# Shaping a minibinder against RecX

A tyrosine flanked by arginines and a phenylalanine is the landmark of this site on the regulatory protein RecX from Gammaproteobacteria. The site is largely helical and rich in positive charge, and the binder is an 85-residue helical miniprotein.

Target sequence: MGMASDAEVRETAIRLLARREHSRRELAFKLDGRGFDREQVDPILDDLESRGLLSDVRFAEFFVRSRVSNGCGPLRIRAELRERGVEDGVIAGQLAEVDADWCELAAQVRRKRFGEPIPGEFKQRAKQMRFLQYRGFESEQIRAAVRGDEWD

Starting binder: SEEEEKNKKKAAELIEQFDELAKIGKEIQKKDEFSEEDKAKIASLVPQLKAILDELEELAFELDDPEIMNYVYQLYDFLIFDLAN

Predicted structure:
């Protein structure tokens, strides 16, 4: 019968944000799943953004850190942040600002999956490169990982 | 290929195991507030679910199926970001 009060929507949003950072799109999606009307939700999210309780920048920073620690490359991280509704400028800024050596991360991911030896045979090298592509690493990072930083 | 069918069967079993355990975490995630028991339950589920996904990723890669690989990374996203946080 009635719509939820603004207080109910705000209280629910604040409880979700207290657990972790959310992008605006993710939080809106969760509130929609709880049956709250979008026209009621949007002004409340605007207010939470103005107060600094909701921030796509903090969400993106948190997300990038989490995915790096789990061995994800920058191409997959970018795609996942876009899915969460983060603007490209924010994504680029956070990928540039994170203190991550992508070449070293790709090398670590390769070693964990395939072992320490650098692949000598073309077939093994191609297999390892394909795996790193699935993990979302860029071509230069992948080449460095499978050749051990050797110059051609 | 007998090995390929064995890998597909094992992958299906791992997906079922993941779904059963993940269901528990998903029900907790519907709550607005977590009890200490809820937090402890989620913390115990995360390493179990991760172990299942690590094995599933390996099988999916050996099957060389991009759709299964993409699904695995969607499940990692759920585990790492939605459930563990």
């Amino acid at each position: 019968m009635g719509m939820a009060s603004d207080a109910e929507v705000r209280e629910t949003a604040i409880r979700l944000l207290a657990r972790r950072e959310h992008s605006r799109r993710e939080l809106a999606f969760k509130l929609d799943g709880r049956g709250f009307d979008r026209e009621q939700v949007d002004p409340i999210l605007d207010d939470l953004e103005s107060r600094g309780l909701l921030s796509d920048v903090r969400f993106a920073e948190f997300f990038v850190r989490s995915r790096v620690s789990n061995g994800c490359g920058p191409l997959r991280i970018r795609a996942e942040l876009r899915e969460r509704g983060v603007e490209d400028g924010v994504i680029a800024g956070q990928l540039a600002e994170v203190d991550a050596d992508w070449c070293e991360l790709a090398a670590q991911v390769r070693r964990k999956r395939f072992g320490e030896p650098i692949p000598g045979e073309f077939k093994q090298r191609a297999k390892q490169m394909r795996f790193l592509q699935y993990r979302g690493f860029e071509s230069e990072q992948i080449r460095a990982a499978v050749r051990g930083d050797e110059w051609d | 290929s007998e090995e390929e069918e064995k890998n597909k069967k094992k992958a299906a079993e791992l997906i079922e195991q993941f779904d059963e355990l993940a269901k528990i975490g998903k029900e907790i995630q519907k709550k607005d507030e977590f009890s200490e028991e809820d937090k402890a339950k989620i913390a115990s589920l995360v390493p179990q679910l991760k172990a299942i996904l690590d094995e599933l990723e390996e099988l999916a890669f050996e099957l060389d199926d991009p759709e299964i690989m993409n699904y695995v990374y969607q499940l990692y996203d759920f585990l790492i970001f939605d459930l563990a946080n």

Every structure and binding verdict here is predicted from a modelled interface, not measured. Each step alters the running best, which at first is the starting binder.

## Step 1

Is changing the binder's methionine 69 to alanine harmful or helpful?

Result: Very harmful, the prediction suggests. Met69, in helix 3, rests against the landmark, target Tyr134. Alanine offers far less nonpolar surface, but the variant cannot be placed reliably, so its contacts are unknown.

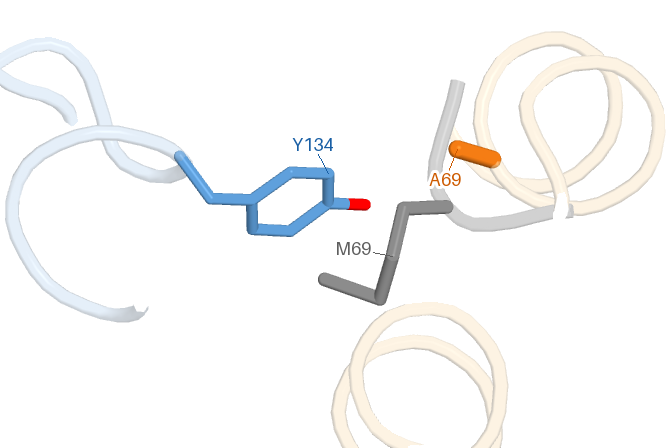
Methionine 69 to alanine beside target Tyr134, with the old side chain gray, the new one orange and the target's residues blue. Throughout, dashed lines are the polar contacts of just the one model drawn; the text follows the consensus of the predictions, so the two can differ.

## Step 2

Does aspartate 64 to phenylalanine make a better or a worse binder?

Result: A far worse binder, as modelled. This loop aspartate forms a salt bridge with target Arg130, which an uncharged ring cannot do. That may be why no convincing complex emerges.

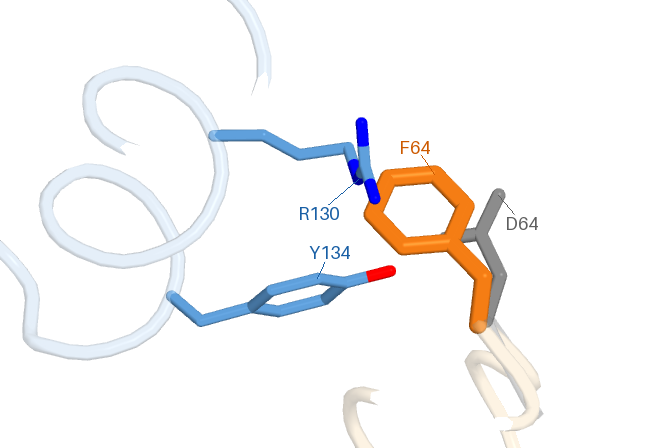
Aspartate 64 to phenylalanine, overlaid on the earlier pose, near target Arg130 and Tyr134.

## Step 3

Take glutamate 33 to alanine, phenylalanine 34 to asparagine, phenylalanine 81 to asparagine and asparagine 85 to glutamine: tighter, looser or the same binding?

Result: Much looser, by prediction. Binder Glu33 and Phe34 lie against target Arg15 and Arg19 respectively. Binder Phe81 meets the target's aromatic cluster of Phe59, Phe62 and Phe63, with binder Asn85 at its edge. Losing both rings plausibly hurts, though the variant's placement is uncertain and no substitution is isolated.

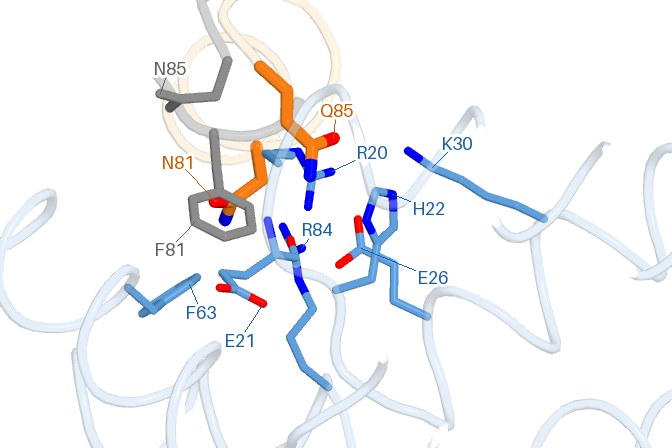
Phenylalanine 81 to asparagine and asparagine 85 to glutamine, overlaid on the earlier pose, near target Arg20, Phe63 and Arg84.

## Step 4

How does phenylalanine 81 to arginine affect recognition of the target?

Result: Predicted recognition suffers badly, leaving no dependable binding arrangement. Arginine would bring a charge into the aromatic cluster, close to the target's own Arg20 and Arg84, probably trading good packing for repulsion.

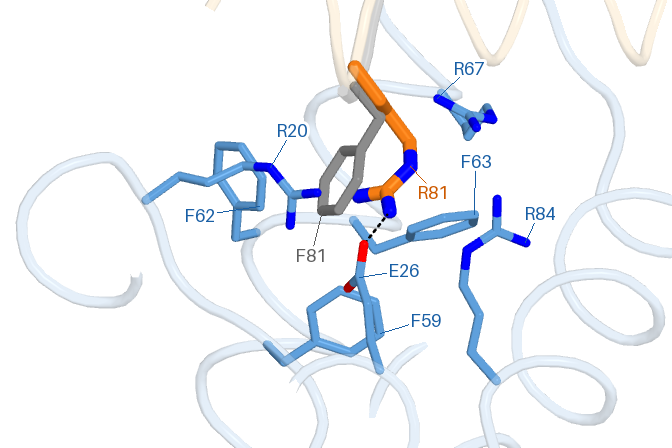
Phenylalanine 81 to arginine among target Arg20, Phe59, Phe62, Phe63 and Arg84.

## Step 5

Would the tyrosine 73 to lysine variant bind less well than the running best?

Result: Yes, it is expected to bind less well. Binder Tyr73, in helix 3, touches target Arg76, Tyr134 and Arg135, hydrogen bonding to the last. In this design lysine seems a poor replacement, though its own contacts are unresolved.

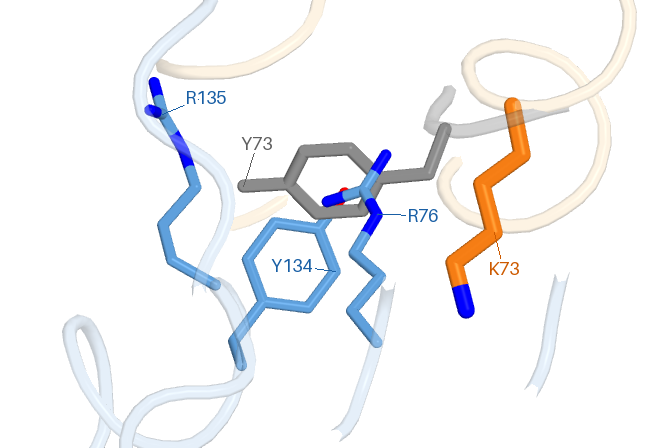
Tyrosine 73 to lysine near target Arg76, Tyr134 and Arg135.

## Step 6

Is it harmful or helpful to change aspartate 32 to glutamate, glutamate 58 to aspartate, tyrosine 73 to glutamine and asparagine 85 to glutamate?

Result: Very harmful, according to the model, which finds no trustworthy fit. Binder Asp32 pairs with target Arg15 and Arg34, while binder Glu58 only grazes target Arg113. Lengthening the loop acid or removing the Tyr73 ring could each contribute.

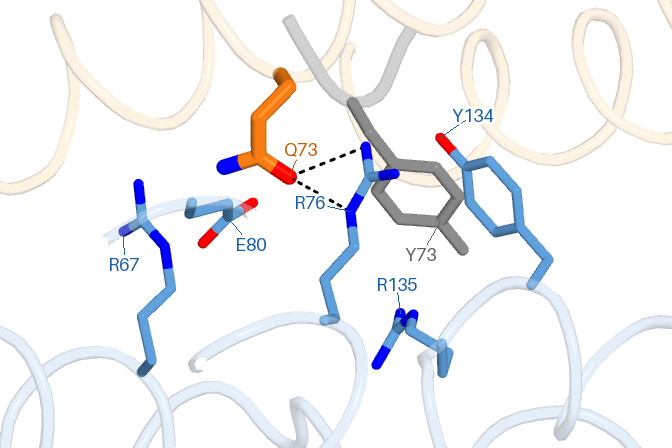
Tyrosine 73 to glutamine near target Arg76, Glu80, Tyr134 and Arg135.

## Step 7

Do lysine 31 to alanine, glutamate 58 to lysine, aspartate 77 to glutamate and phenylalanine 81 to leucine give a better or a worse binder?

Result: A much worse binder is predicted, with no settled position. Binder Asp77 originally pairs with target Arg84. Glutamate may disturb that pairing, leucine may fit the aromatic cluster poorly, and the new lysine may repel target Arg113.

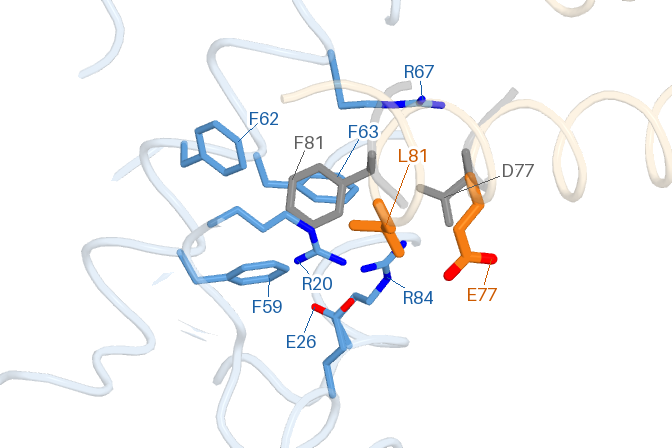
Phenylalanine 81 to leucine and aspartate 77 to glutamate, overlaid on the earlier pose, near target Phe59, Phe62, Phe63 and Arg84.

## Step 8

What is your verdict on aspartate 32 to isoleucine, glutamate 33 to lysine, aspartate 64 to glutamine and isoleucine 80 to tyrosine: tighter, looser or the same?

Result: Far looser, as computed. The binder gives up acids facing target Arg15, Arg34 and Arg130, and enlarges the side chain touching target Asn70. The new contacts cannot be read, but poorer charge matching is a likely factor.

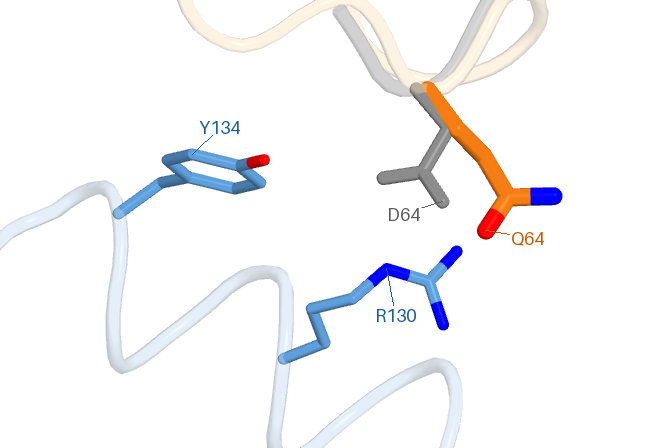
Aspartate 64 to glutamine, overlaid on the earlier pose, near target Arg130 and Tyr134.

## Step 9

What happens to recognition with phenylalanine 61 to glutamine, glutamate 62 to glutamine, tyrosine 73 to glutamate and phenylalanine 81 to glutamate?

Result: Modelled recognition suffers greatly. Binder Phe61, in helix 2, nestles among target Phe114, Phe131 and Tyr134, while binder Glu62 pairs with target Arg113 and Lys127. Replacing three rings with polar groups probably strips away too much packing, and no credible complex appears.

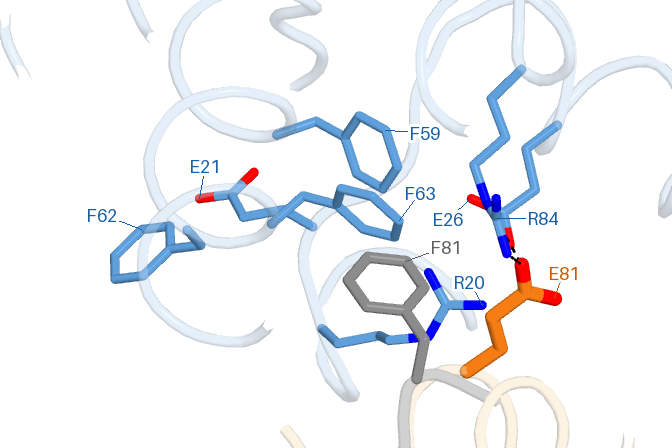
Phenylalanine 81 to glutamate near target Arg20, Phe59, Phe62 and Phe63.

## Step 10

Would phenylalanine 61 to leucine bind less well than the running best?

Result: No, about as well, by prediction. Leucine still packs against target Phe114, Lys127 and Phe131, though no longer against Arg130 or Tyr134. Elsewhere, a salt bridge to target Arg67 appears and one to Arg113 disappears. A nonpolar side chain of this size seems sufficient, but the starting binder remains the running best.

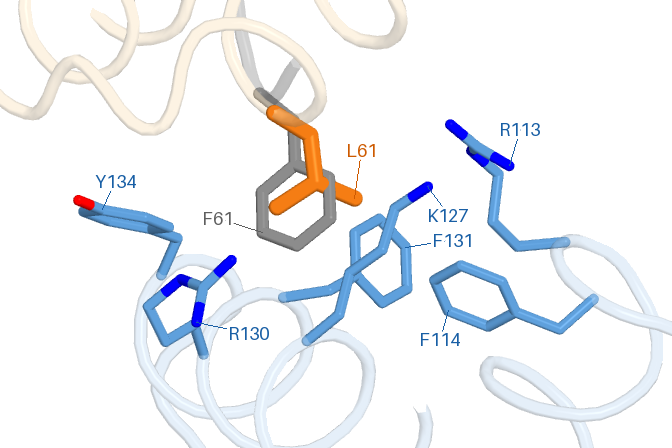
Phenylalanine 61 to leucine near target Phe114, Lys127, Phe131 and Tyr134.

## Step 11

Do glutamine 29 to asparagine, aspartate 32 to glutamine, glutamate 57 to methionine and asparagine 85 to valine strengthen binding?

Result: No, predicted binding gets much weaker. Binder Gln29 hydrogen bonds to target Arg19, and binder Glu57 pairs with target Arg135. Neutralising positions 32 and 57 rules out their salt bridges, a possible cause, although the variant's geometry is uncertain.

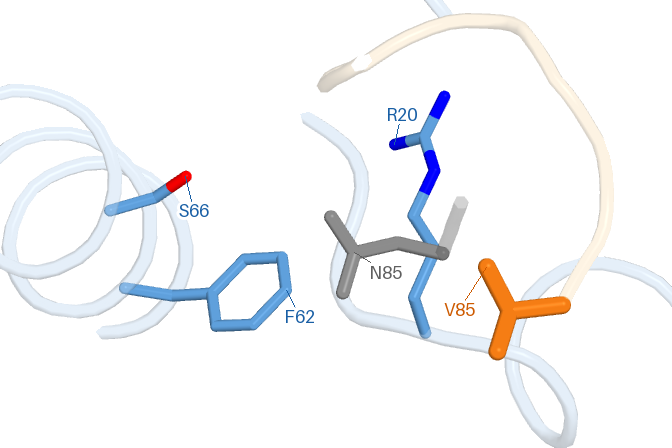
Asparagine 85 to valine, overlaid on the earlier pose, near target Arg20, Phe62 and Ser66.

## Step 12

Is glutamine 74 to lysine harmful or helpful?

Result: Helpful, the model suggests. Binder Gln74, in helix 3, has no consistent partner, whereas lysine forms a salt bridge with target Glu83. Binder Asp64 also settles against target Arg130. Even a mostly positive surface can apparently reward a positive charge beside one of its acids. This variant becomes the running best.

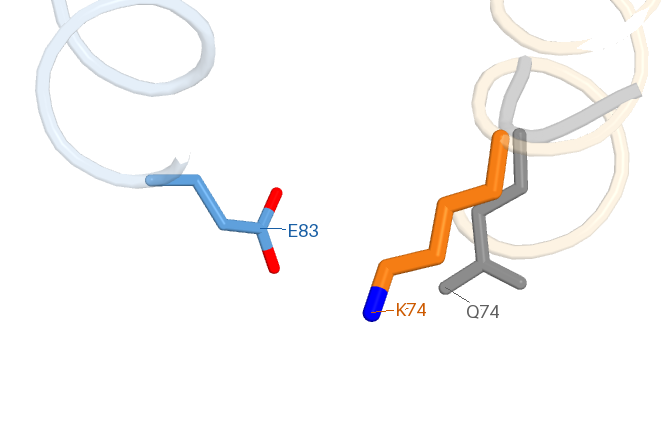
Glutamine 74 to lysine beside target Glu83.

## Step 13

Do isoleucine 15 to valine, methionine 69 to alanine, phenylalanine 78 to aspartate and alanine 84 to serine make a better or a worse binder?

Result: A better binder, as predicted, and all four carry forward. Binder Ala69 still touches target Tyr134 and adds a backbone hydrogen bond to it, while binder Glu57 gains packing and a hydrogen bond there too. Binder Asp78 just brushes target Arg84, and Val15 and Ser84 make no lasting contact.

Ala69 fares badly alone in step 1, so its effect seems to depend on the surrounding sequence. No single substitution can take the credit.

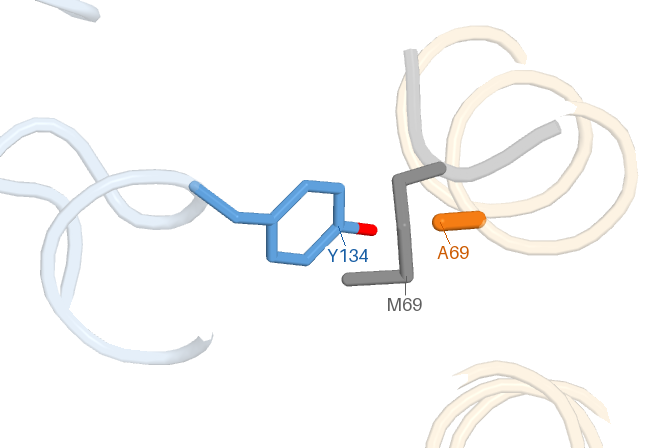
Methionine 69 to alanine beside target Tyr134.

## Step 14

Consider glutamate 57 to alanine, phenylalanine 61 to isoleucine, tyrosine 76 to leucine and aspartate 82 to glycine: tighter, looser or the same?

Result: Much looser in the model, and the binder shifts. Position 57 lets go of target Phe131, Tyr134 and Arg135, and position 82 loses its salt bridges to target Arg19, Arg20 and Lys30. Binder Ile61 still reaches target Phe131, and position 76 loses only glancing contact, so the missing acids are the likelier cause.

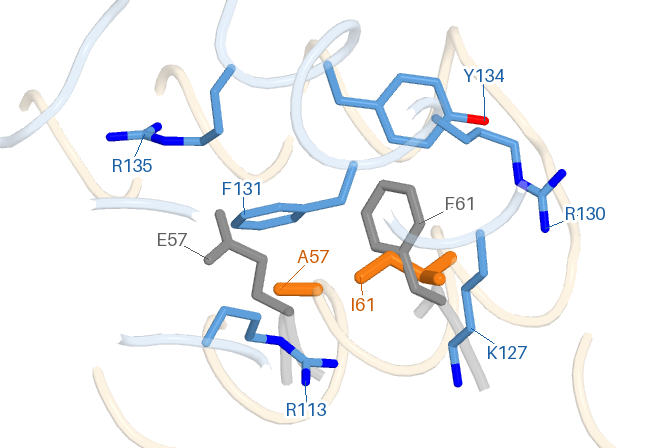
Phenylalanine 61 to isoleucine and glutamate 57 to alanine near target Lys127, Phe131, Tyr134 and Arg135.

## Step 15

How does tyrosine 73 to lysine affect recognition in the present running best?

Result: Computed recognition suffers severely. Lysine pairs with target Glu83 but abandons the ring's packing against target Arg76 and Tyr134. Binder Ala69 also loses its hydrogen bond to that tyrosine. The new salt bridge apparently cannot repay these losses.

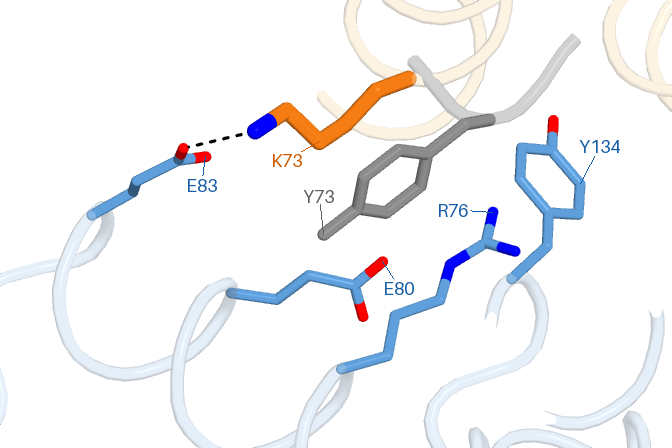
Tyrosine 73 to lysine near target Arg76, Glu80, Glu83 and Tyr134.

## Step 16

Would a variant with glutamate 33 to lysine, glutamate 57 to glutamine, glutamate 58 to phenylalanine and tyrosine 73 to methionine bind less well?

Result: Yes, far less well, by prediction. Positions 33 and 57 lose salt bridges to target Arg15 and Arg135 respectively, and binder Met73 no longer reaches target Tyr134. Binder Phe58 adds packing against target Phe114 and Phe131, seemingly too little to compensate.

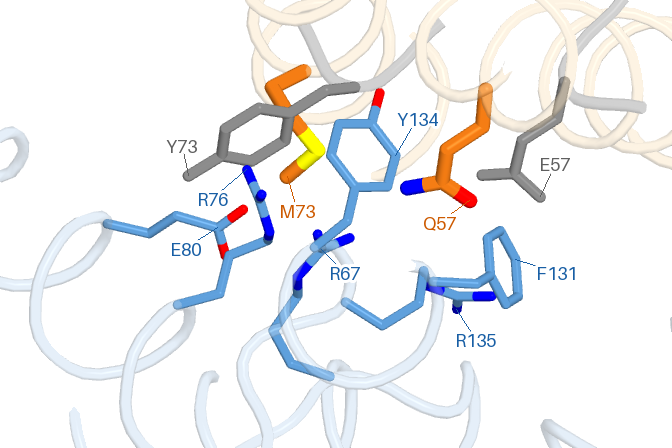
Glutamate 57 to glutamine and tyrosine 73 to methionine near target Arg76, Glu80, Tyr134 and Arg135.

## Step 17

Do glutamine 29 to alanine, proline 66 to leucine, tyrosine 73 to lysine and aspartate 82 to glutamate strengthen binding?

Result: Yes, predicted binding strengthens, and all four are kept. Binder Leu66 packs against target Arg130 and Tyr134, where proline had no stable contact. Binder Glu82 retains the aspartate's salt bridges, and both it and Ala29 gain backbone hydrogen bonds to target Arg19.

Here binder Lys73 stays against target Tyr134 and hydrogen bonds to the backbone of target Asn70, despite the like charge of target Arg135 nearby. Since it hurts when tried alone, its companions may accommodate it or outweigh its cost.

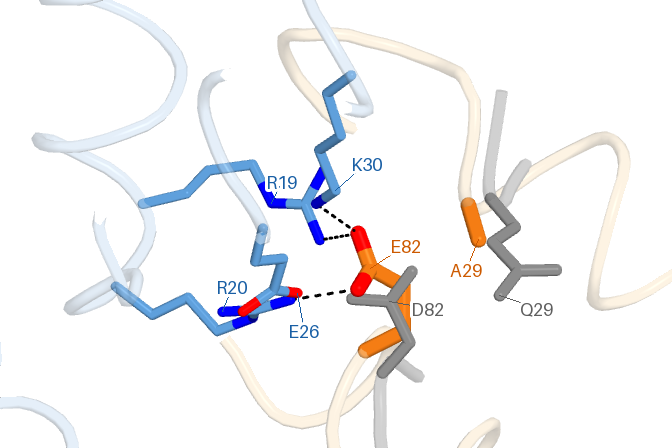
Aspartate 82 to glutamate and glutamine 29 to alanine near target Arg19, Arg20, Glu26 and Lys30.

## What RecX wants from a binder

The best design overall combines steps 12, 13 and 17. It is predicted to bind far better than the start, with a confidently modelled interface.

Final binder: SEEEEKNKKKAAELVEQFDELAKIGKEIAKKDEFSEEDKAKIASLVPQLKAILDELEELAFELDDLEIANYVKKLYDDLIFELSN

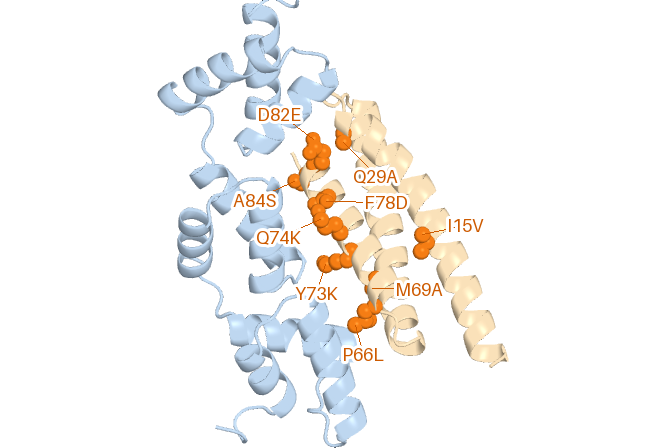
The final complex, with the target pale blue, the binder pale orange and side chains that differ from the start as orange spheres.

The predictions favor nonpolar anchors: phenylalanine at binder position 81 for the aromatic cluster, and phenylalanine or leucine at 61 beside target Phe114. In the best design, binder Glu57, Leu66, Ala69, Asn70 and Lys73 surround target Tyr134.

They also favor locally matched charges: acids at binder positions 32, 57, 64, 78 and 82 facing the target's basic residues, and lysine at 74 facing target Glu83.

They disfavor stripping those acids, putting a charge at 81, or changing tyrosine 73 to lysine on its own. Binder positions 69 and 73 are best judged in context, because a substitution that fails alone can belong to a better predicted design.